Mutations in a nanobody against a resolvase domain

The target was the N-terminal domain of a resolvase from Dyadobacter.

Target sequence: MFIGYLPYGAEDIFLEKLQMAGCHQIIKESEAGSNAGLMRLIDSLNEGDVLILCHSSHAGTELDFLNVLIRVGCKCAHFVSIDQDLDTLRDTTFHCAEASH

Starting nanobody sequence: QVQLVESGGGMVQPGGSLRLSCAASGFTDSSIADSWVRRAPGKGPEWVSTILGDSGEWDYADSVKGRFTISRDNAKNTLYLQMNSLKPEDTALYYCAKLTSFRGIYRLYWGQGTQVTVSS

Predicted complex (target, then binder):
Amino acid sequence: MFIGYLPYGAEDIFLEKLQMAGCHQIIKESEAGSNAGLMRLIDSLNEGDVLILCHSSHAGTELDFLNVLIRVGCKCAHFVSIDQDLDTLRDTTFHCAEASH
Amino acid sequence: QVQLVESGGGMVQPGGSLRLSCAASGFTDSSIADSWVRRAPGKGPEWVSTILGDSGEWDYADSVKGRFTISRDNAKNTLYLQMNSLKPEDTALYYCAKLTSFRGIYRLYWGQGTQVTVSS
Repeated sequence: MFIGYLPYGAEDIFLEKLQMAGCHQIIKESEAGSNAGLMRLIDSLNEGDVLILCHSSHAGTELDFLNVLIRVGCKCAHFVSIDQDLDTLRDTTFHCAEASH
Repeated sequence: QVQLVESGGGMVQPGGSLRLSCAASGFTDSSIADSWVRRAPGKGPEWVSTILGDSGEWDYADSVKGRFTISRDNAKNTLYLQMNSLKPEDTALYYCAKLTSFRGIYRLYWGQGTQVTVSS
């Protein structure tokens, strides 16, 4: 399943980008200055799901973004950032914990 | 050939302490973040803590704040997790993870895990 995420108050162009990416659903953050909705979304991911952001800065700080990558990997899910052309589906070295042993 | 090896797990009584280690070898890409993740019996993976490679900035899951301390010794290529005031709910298999980057390609590596059991 392709799942898009937008930070609070994201411009409409970013919603359009996620829609064009074919997201099955799009989750919008409900509170300014928070990524709690993103963290709950990641906790709900299933193996093989794809989390799609327009840009890594939509996850928050650099620490927040790097945590997103690690937590998505924990779920055996994948991550895409459209504007940065980042796509863990193309990188066979982005392994989940259960597969790396 | 890259490798992550956790150690330091074991059995301990509630209120006890353990120090986990994760030795890294064979890595040629830049390390951008190191993390501890745990999997309790019958539960999915739970993120515990992350430390950034260069800045040393860190964060913790709410469930372990004030009790656990992440650190890294770059000279030894070793990540640590100091666990104090351990509780039965901390019982889990603890994995270290290393996130590297080279020319915009991210790689995420996992160790085999070390078991921590907290029981009276």

All structures and binding effects described here were predicted, and none were measured.

The first design introduced Asp29→Phe/Ile32→Val into the nanobody's CDR1 and was predicted to bind better. Val32 settled against target Leu66, which isoleucine had only grazed, while position 29 made no lasting contact before or after. A closer hydrophobic fit may have helped, although neither mutation was tested alone. This design became the parent sequence.

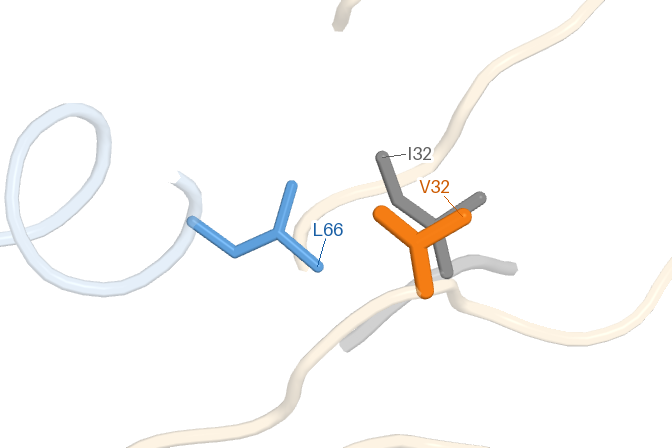
Ile32→Val beside target Leu66, with the old side chain in gray, the new one in orange and the target in blue. Throughout, dashed lines are the polar contacts of just the one model drawn; a bond that most other predictions lack is treated as absent in the text.

Gly53→Val/Ile105→Thr/Arg107→Lys outperformed the parent sequence in silico. In CDR3, Lys107 rested against target Asp91, a plausible partner for a positive charge, whereas arginine had only brushed Asp91 and Thr93. Position 105 stayed at the fringe of target Asp91, and position 53 in CDR2 had no stable contact. The credit could not be divided, and all three mutations joined the parent sequence.

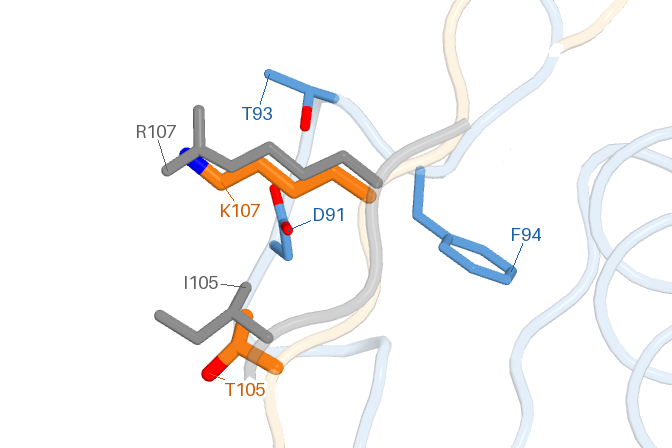
Arg107→Lys and Ile105→Thr near target Asp91, Thr93 and Phe94.

Tyr106→Ile/Lys107→Leu, in CDR3, was predicted to destabilize the complex greatly. Tyr106 had covered a hydrophobic patch formed by target Phe65, Leu66, Leu69 and Leu86. Isoleucine exchanged Phe65 and Leu66 for the target's Thr88 and Phe94, while Leu107 put a nonpolar group against target Asp91. Either change could have been costly, and neither was kept.

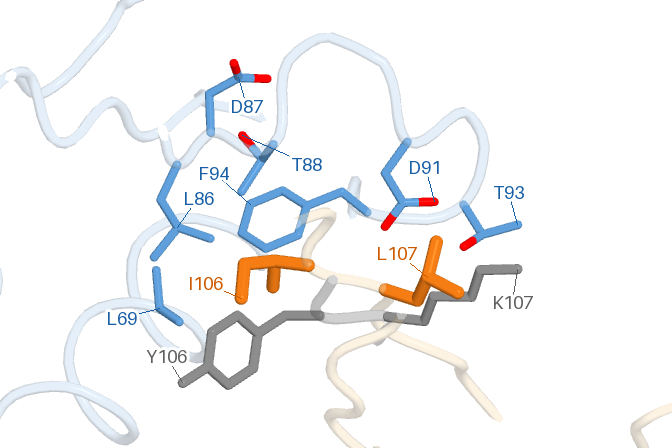
Tyr106→Ile and Lys107→Leu with target Leu69, Leu86, Thr88, Asp91 and Phe94.

With Ser35→Met/Leu108→Tyr, the nanobody was far less likely to bind, by the model. Met35 in CDR1 still met target Ile70. In CDR3, Tyr108 hydrogen-bonded to the backbone of target Leu69 but gave up leucine's contacts with Ile70, Gly73 and Phe94. The nanobody's Trp110 also lost its hydrogen bond to target His95, suggesting that added bulk disturbed neighboring residues. The parent sequence stood.

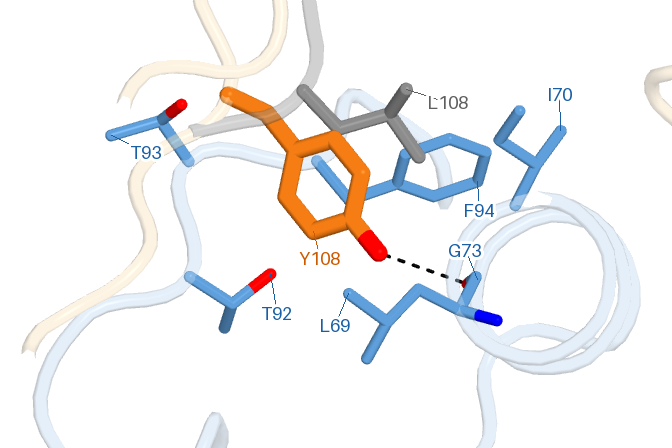
Leu108→Tyr among target Leu69, Ile70, Gly73 and Phe94.

Glu57→Ile, in CDR2, was predicted to bind worse and was dropped. Both side chains merely skimmed target Leu63, and the nanobody's Leu108 lost touch with target Gly73. The contacts offered no clear explanation.

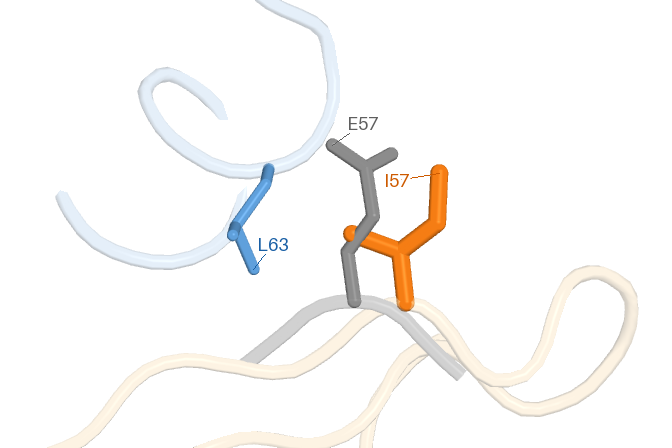
Glu57→Ile beside target Leu63.

Ser35→Leu/Leu99→His/Lys107→Gly underperformed by a wide margin in silico. Leu99 in CDR3 had lain against target Leu66, Leu69 and Ile70, and the more polar histidine lost Ile70. Leu35 still reached that residue, but Gly107, lacking a side chain, let go of target Asp91. These losses may have added up, and the design was set aside.

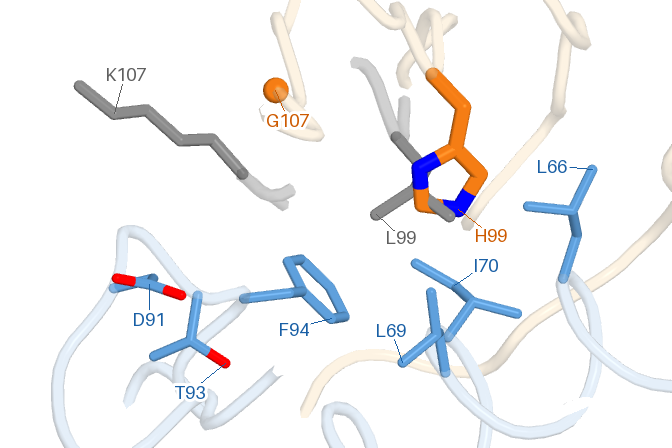
Leu99→His and Lys107→Gly with target Leu66, Leu69, Ile70 and Asp91.

Ala33→Phe, in CDR1, was predicted to destabilize the complex. The ring kept target Leu66 and reached Ile70, but the nanobody's Ser35 and Leu99 lost Ile70 and Leu66, respectively. The hydrogen bond from framework Trp47 to target Asn67 also disappeared. The larger residue seemed to displace its neighbors, and alanine stayed.

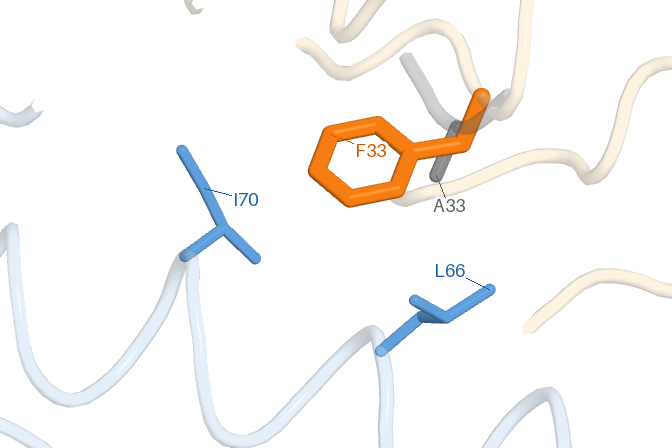
Ala33→Phe next to target Leu66 and Ile70.

The design carrying Val32→Leu/Leu99→Tyr was predicted to bind much worse. Leu32 made only glancing contact with target Leu66, and Tyr99, like histidine, missed target Ile70. A flat ring may fit this helical surface less well than branched leucine, though its effect was not isolated. Neither mutation was carried forward.

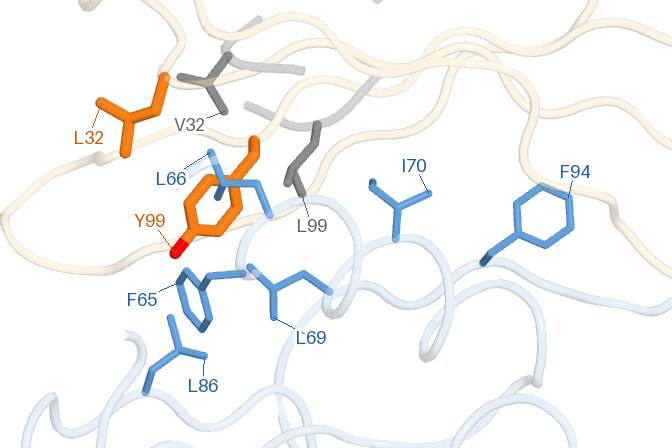
Leu99→Tyr and Val32→Leu near target Leu66, Leu69 and Ile70.

Leu108→Gln made binding less likely, by the model. Gln108 kept target Ile70 and formed backbone hydrogen bonds to Asp91 and Thr93, but lost Gly73 and Phe94. The nanobody's Trp110 again lost its bond to target His95. The new polar contacts apparently did not repay the lost hydrophobic packing, and leucine was retained.

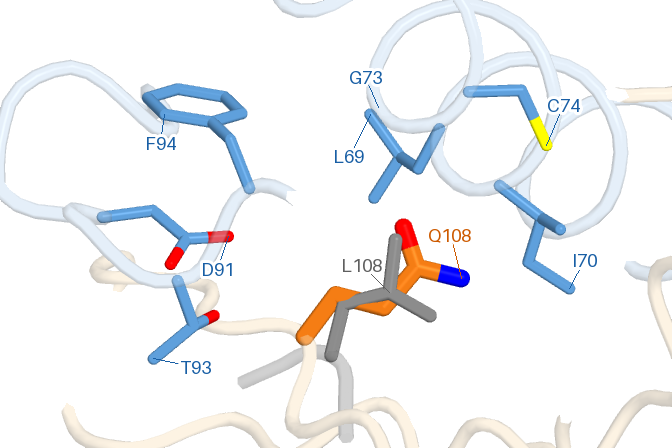
Leu108→Gln with target Ile70, Gly73, Asp91, Thr93 and Phe94.

Trp58→Thr/Leu99→Phe/Tyr106→Asn was predicted to destabilize the complex severely. Position 58 in CDR2 remained marginal to target Leu63, Phe99 lost target Ile70, and Asn106 held only Leu86 of the target's hydrophobic patch. The nanobody also shifted on the target, perhaps because both CDR3 anchors had changed together. The parent sequence was kept.

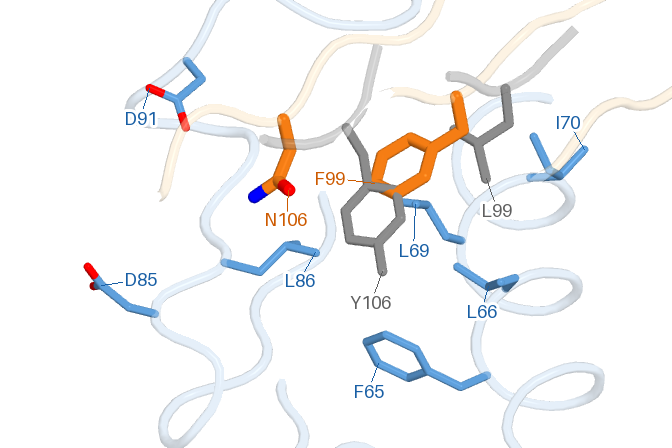
Tyr106→Asn and Leu99→Phe among target Phe65, Leu66, Leu69, Ile70 and Leu86.

Tyr106→Trp underperformed the parent sequence in silico. Tryptophan reached the same target residues as tyrosine, but the nanobody's Leu108 came away from target Gly73. The larger ring may have strained the loop's fit, and tyrosine remained.

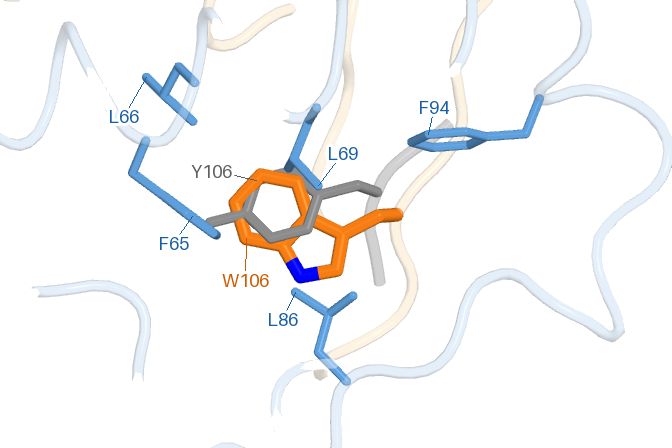
Tyr106→Trp with target Phe65, Leu66, Leu69 and Leu86.

Val32→Leu/Trp58→Thr/Tyr106→Asn was much less likely to bind, by the model, and was discarded. This time Leu32 stayed against target Leu66, and Thr58 was again peripheral. Small, polar Asn106 hardly reached the patch that tyrosine had covered, making it the likeliest cause, though an unproven one.

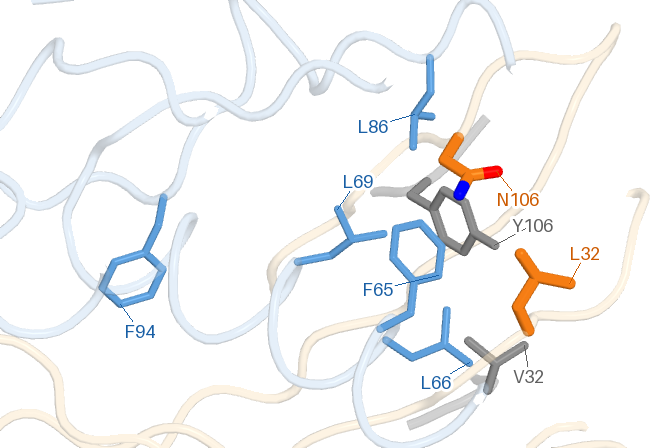
Tyr106→Asn and Val32→Leu near target Phe65, Leu66, Leu69 and Leu86.

With Leu52→Tyr in CDR2, the nanobody was predicted to bind worse. Tyrosine kept target Leu63 and Leu66, lost Glu62 and hydrogen-bonded to Asn67. Meanwhile, the nanobody's Trp47 lost its own bond to Asn67, and its Ala33 left Leu66. The new bond looked more like a trade than a gain, and leucine stayed.

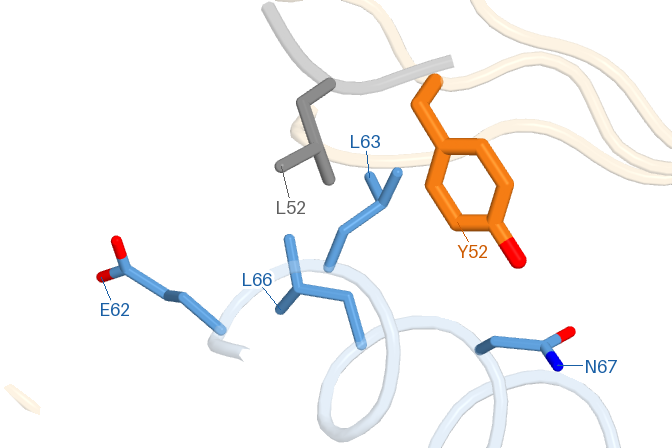
Leu52→Tyr beside target Glu62, Leu63, Leu66 and Asn67.

Ala33→Trp/Leu52→Val/Leu99→Tyr greatly underperformed in silico and was not kept. All three original residues had touched target Leu66. The variant could not be placed reliably on the target, so its contacts could not explain the result.

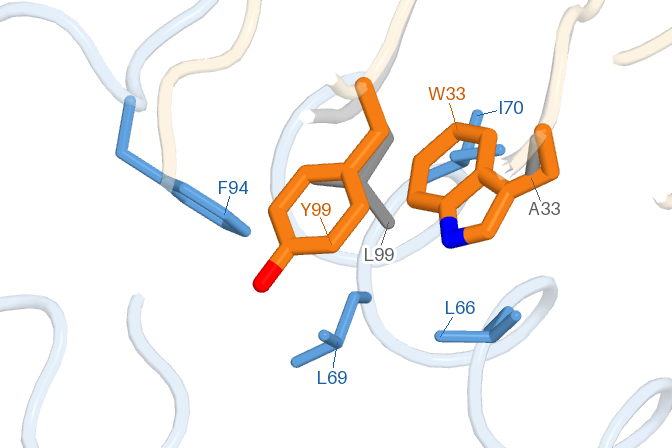
Leu99→Tyr and Ala33→Trp, laid onto the pose of the parent sequence, with target Leu66, Leu69, Ile70 and Phe94.

Trp58→Pro/Tyr106→Phe was less likely to bind, by the model. Phe106 preserved tyrosine's packing partners, while Pro58 lost a faint contact with target Leu63. Proline may have constrained the CDR2 backbone, or the tyrosine hydroxyl may have mattered, but the contacts did not settle this. The parent sequence was unchanged.

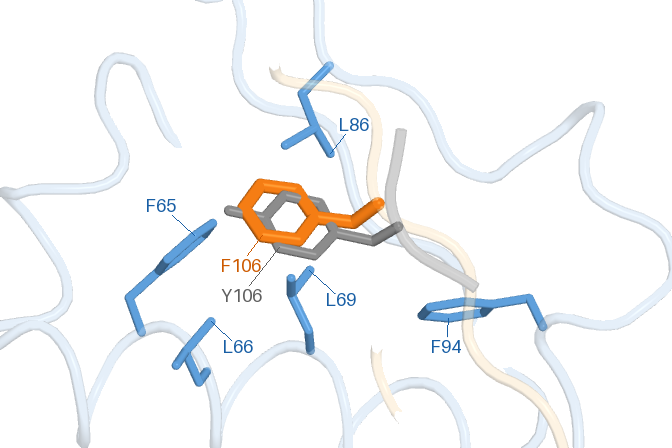
Tyr106→Phe among target Phe65, Leu66, Leu69 and Leu86.

Lys107→Ser was predicted to stabilize the complex. Serine left target Asp91 to sit against Thr93 and hydrogen-bond with it. The nanobody's Leu108 gained backbone-to-backbone hydrogen bonds with target Thr93 and His95, and its Tyr109 met His95. A short polar side chain probably let CDR3 lie closer along this target loop. The mutation was kept.

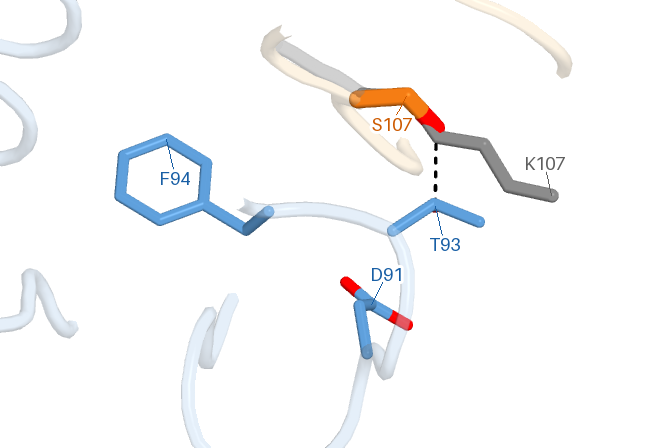
Lys107→Ser near target Asp91, Thr93 and Phe94.

That design was the best overall. It carried Asp29→Phe/Ile32→Val/Gly53→Val/Ile105→Thr/Arg107→Ser relative to the starting nanobody and was predicted to bind far better.

Final sequence: QVQLVESGGGMVQPGGSLRLSCAASGFTFSSVADSWVRRAPGKGPEWVSTILVDSGEWDYADSVKGRFTISRDNAKNTLYLQMNSLKPEDTALYYCAKLTSFRGTYSLYWGQGTQVTVSS

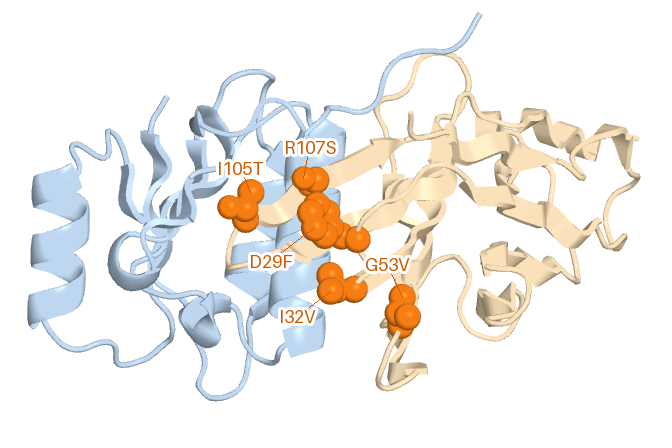
The whole final complex, with the target in pale blue, the nanobody in pale orange and side chains that differ from the start as orange spheres.

The predictions favored a binder that covered the target's hydrophobic helical surface, around Leu66, Leu69 and Ile70, with closely fitted side chains. On the nanobody, that meant leucines at 52, 99 and 108, tyrosine at 106, and compact Val32, Ala33 and Ser35, although positions 32, 35 and 99 were varied only alongside others. Framework residues shared the interface, with Val37, Pro45 and Trp110 against target Cys74. The favored hydrogen bonds ran from binder Trp47 and Thr50 to target Asn67, and from binder Ser107, the Leu108 backbone and Trp110 to the target loop at Thr93 and His95.

The predictions disfavored rings at binder positions 33, 52, 99 and 108, glutamine at 108, and designs that removed or enlarged the ring at 106. A new contact or hydrogen bond was seldom favored when it came at the cost of the hydrophobic packing already in place.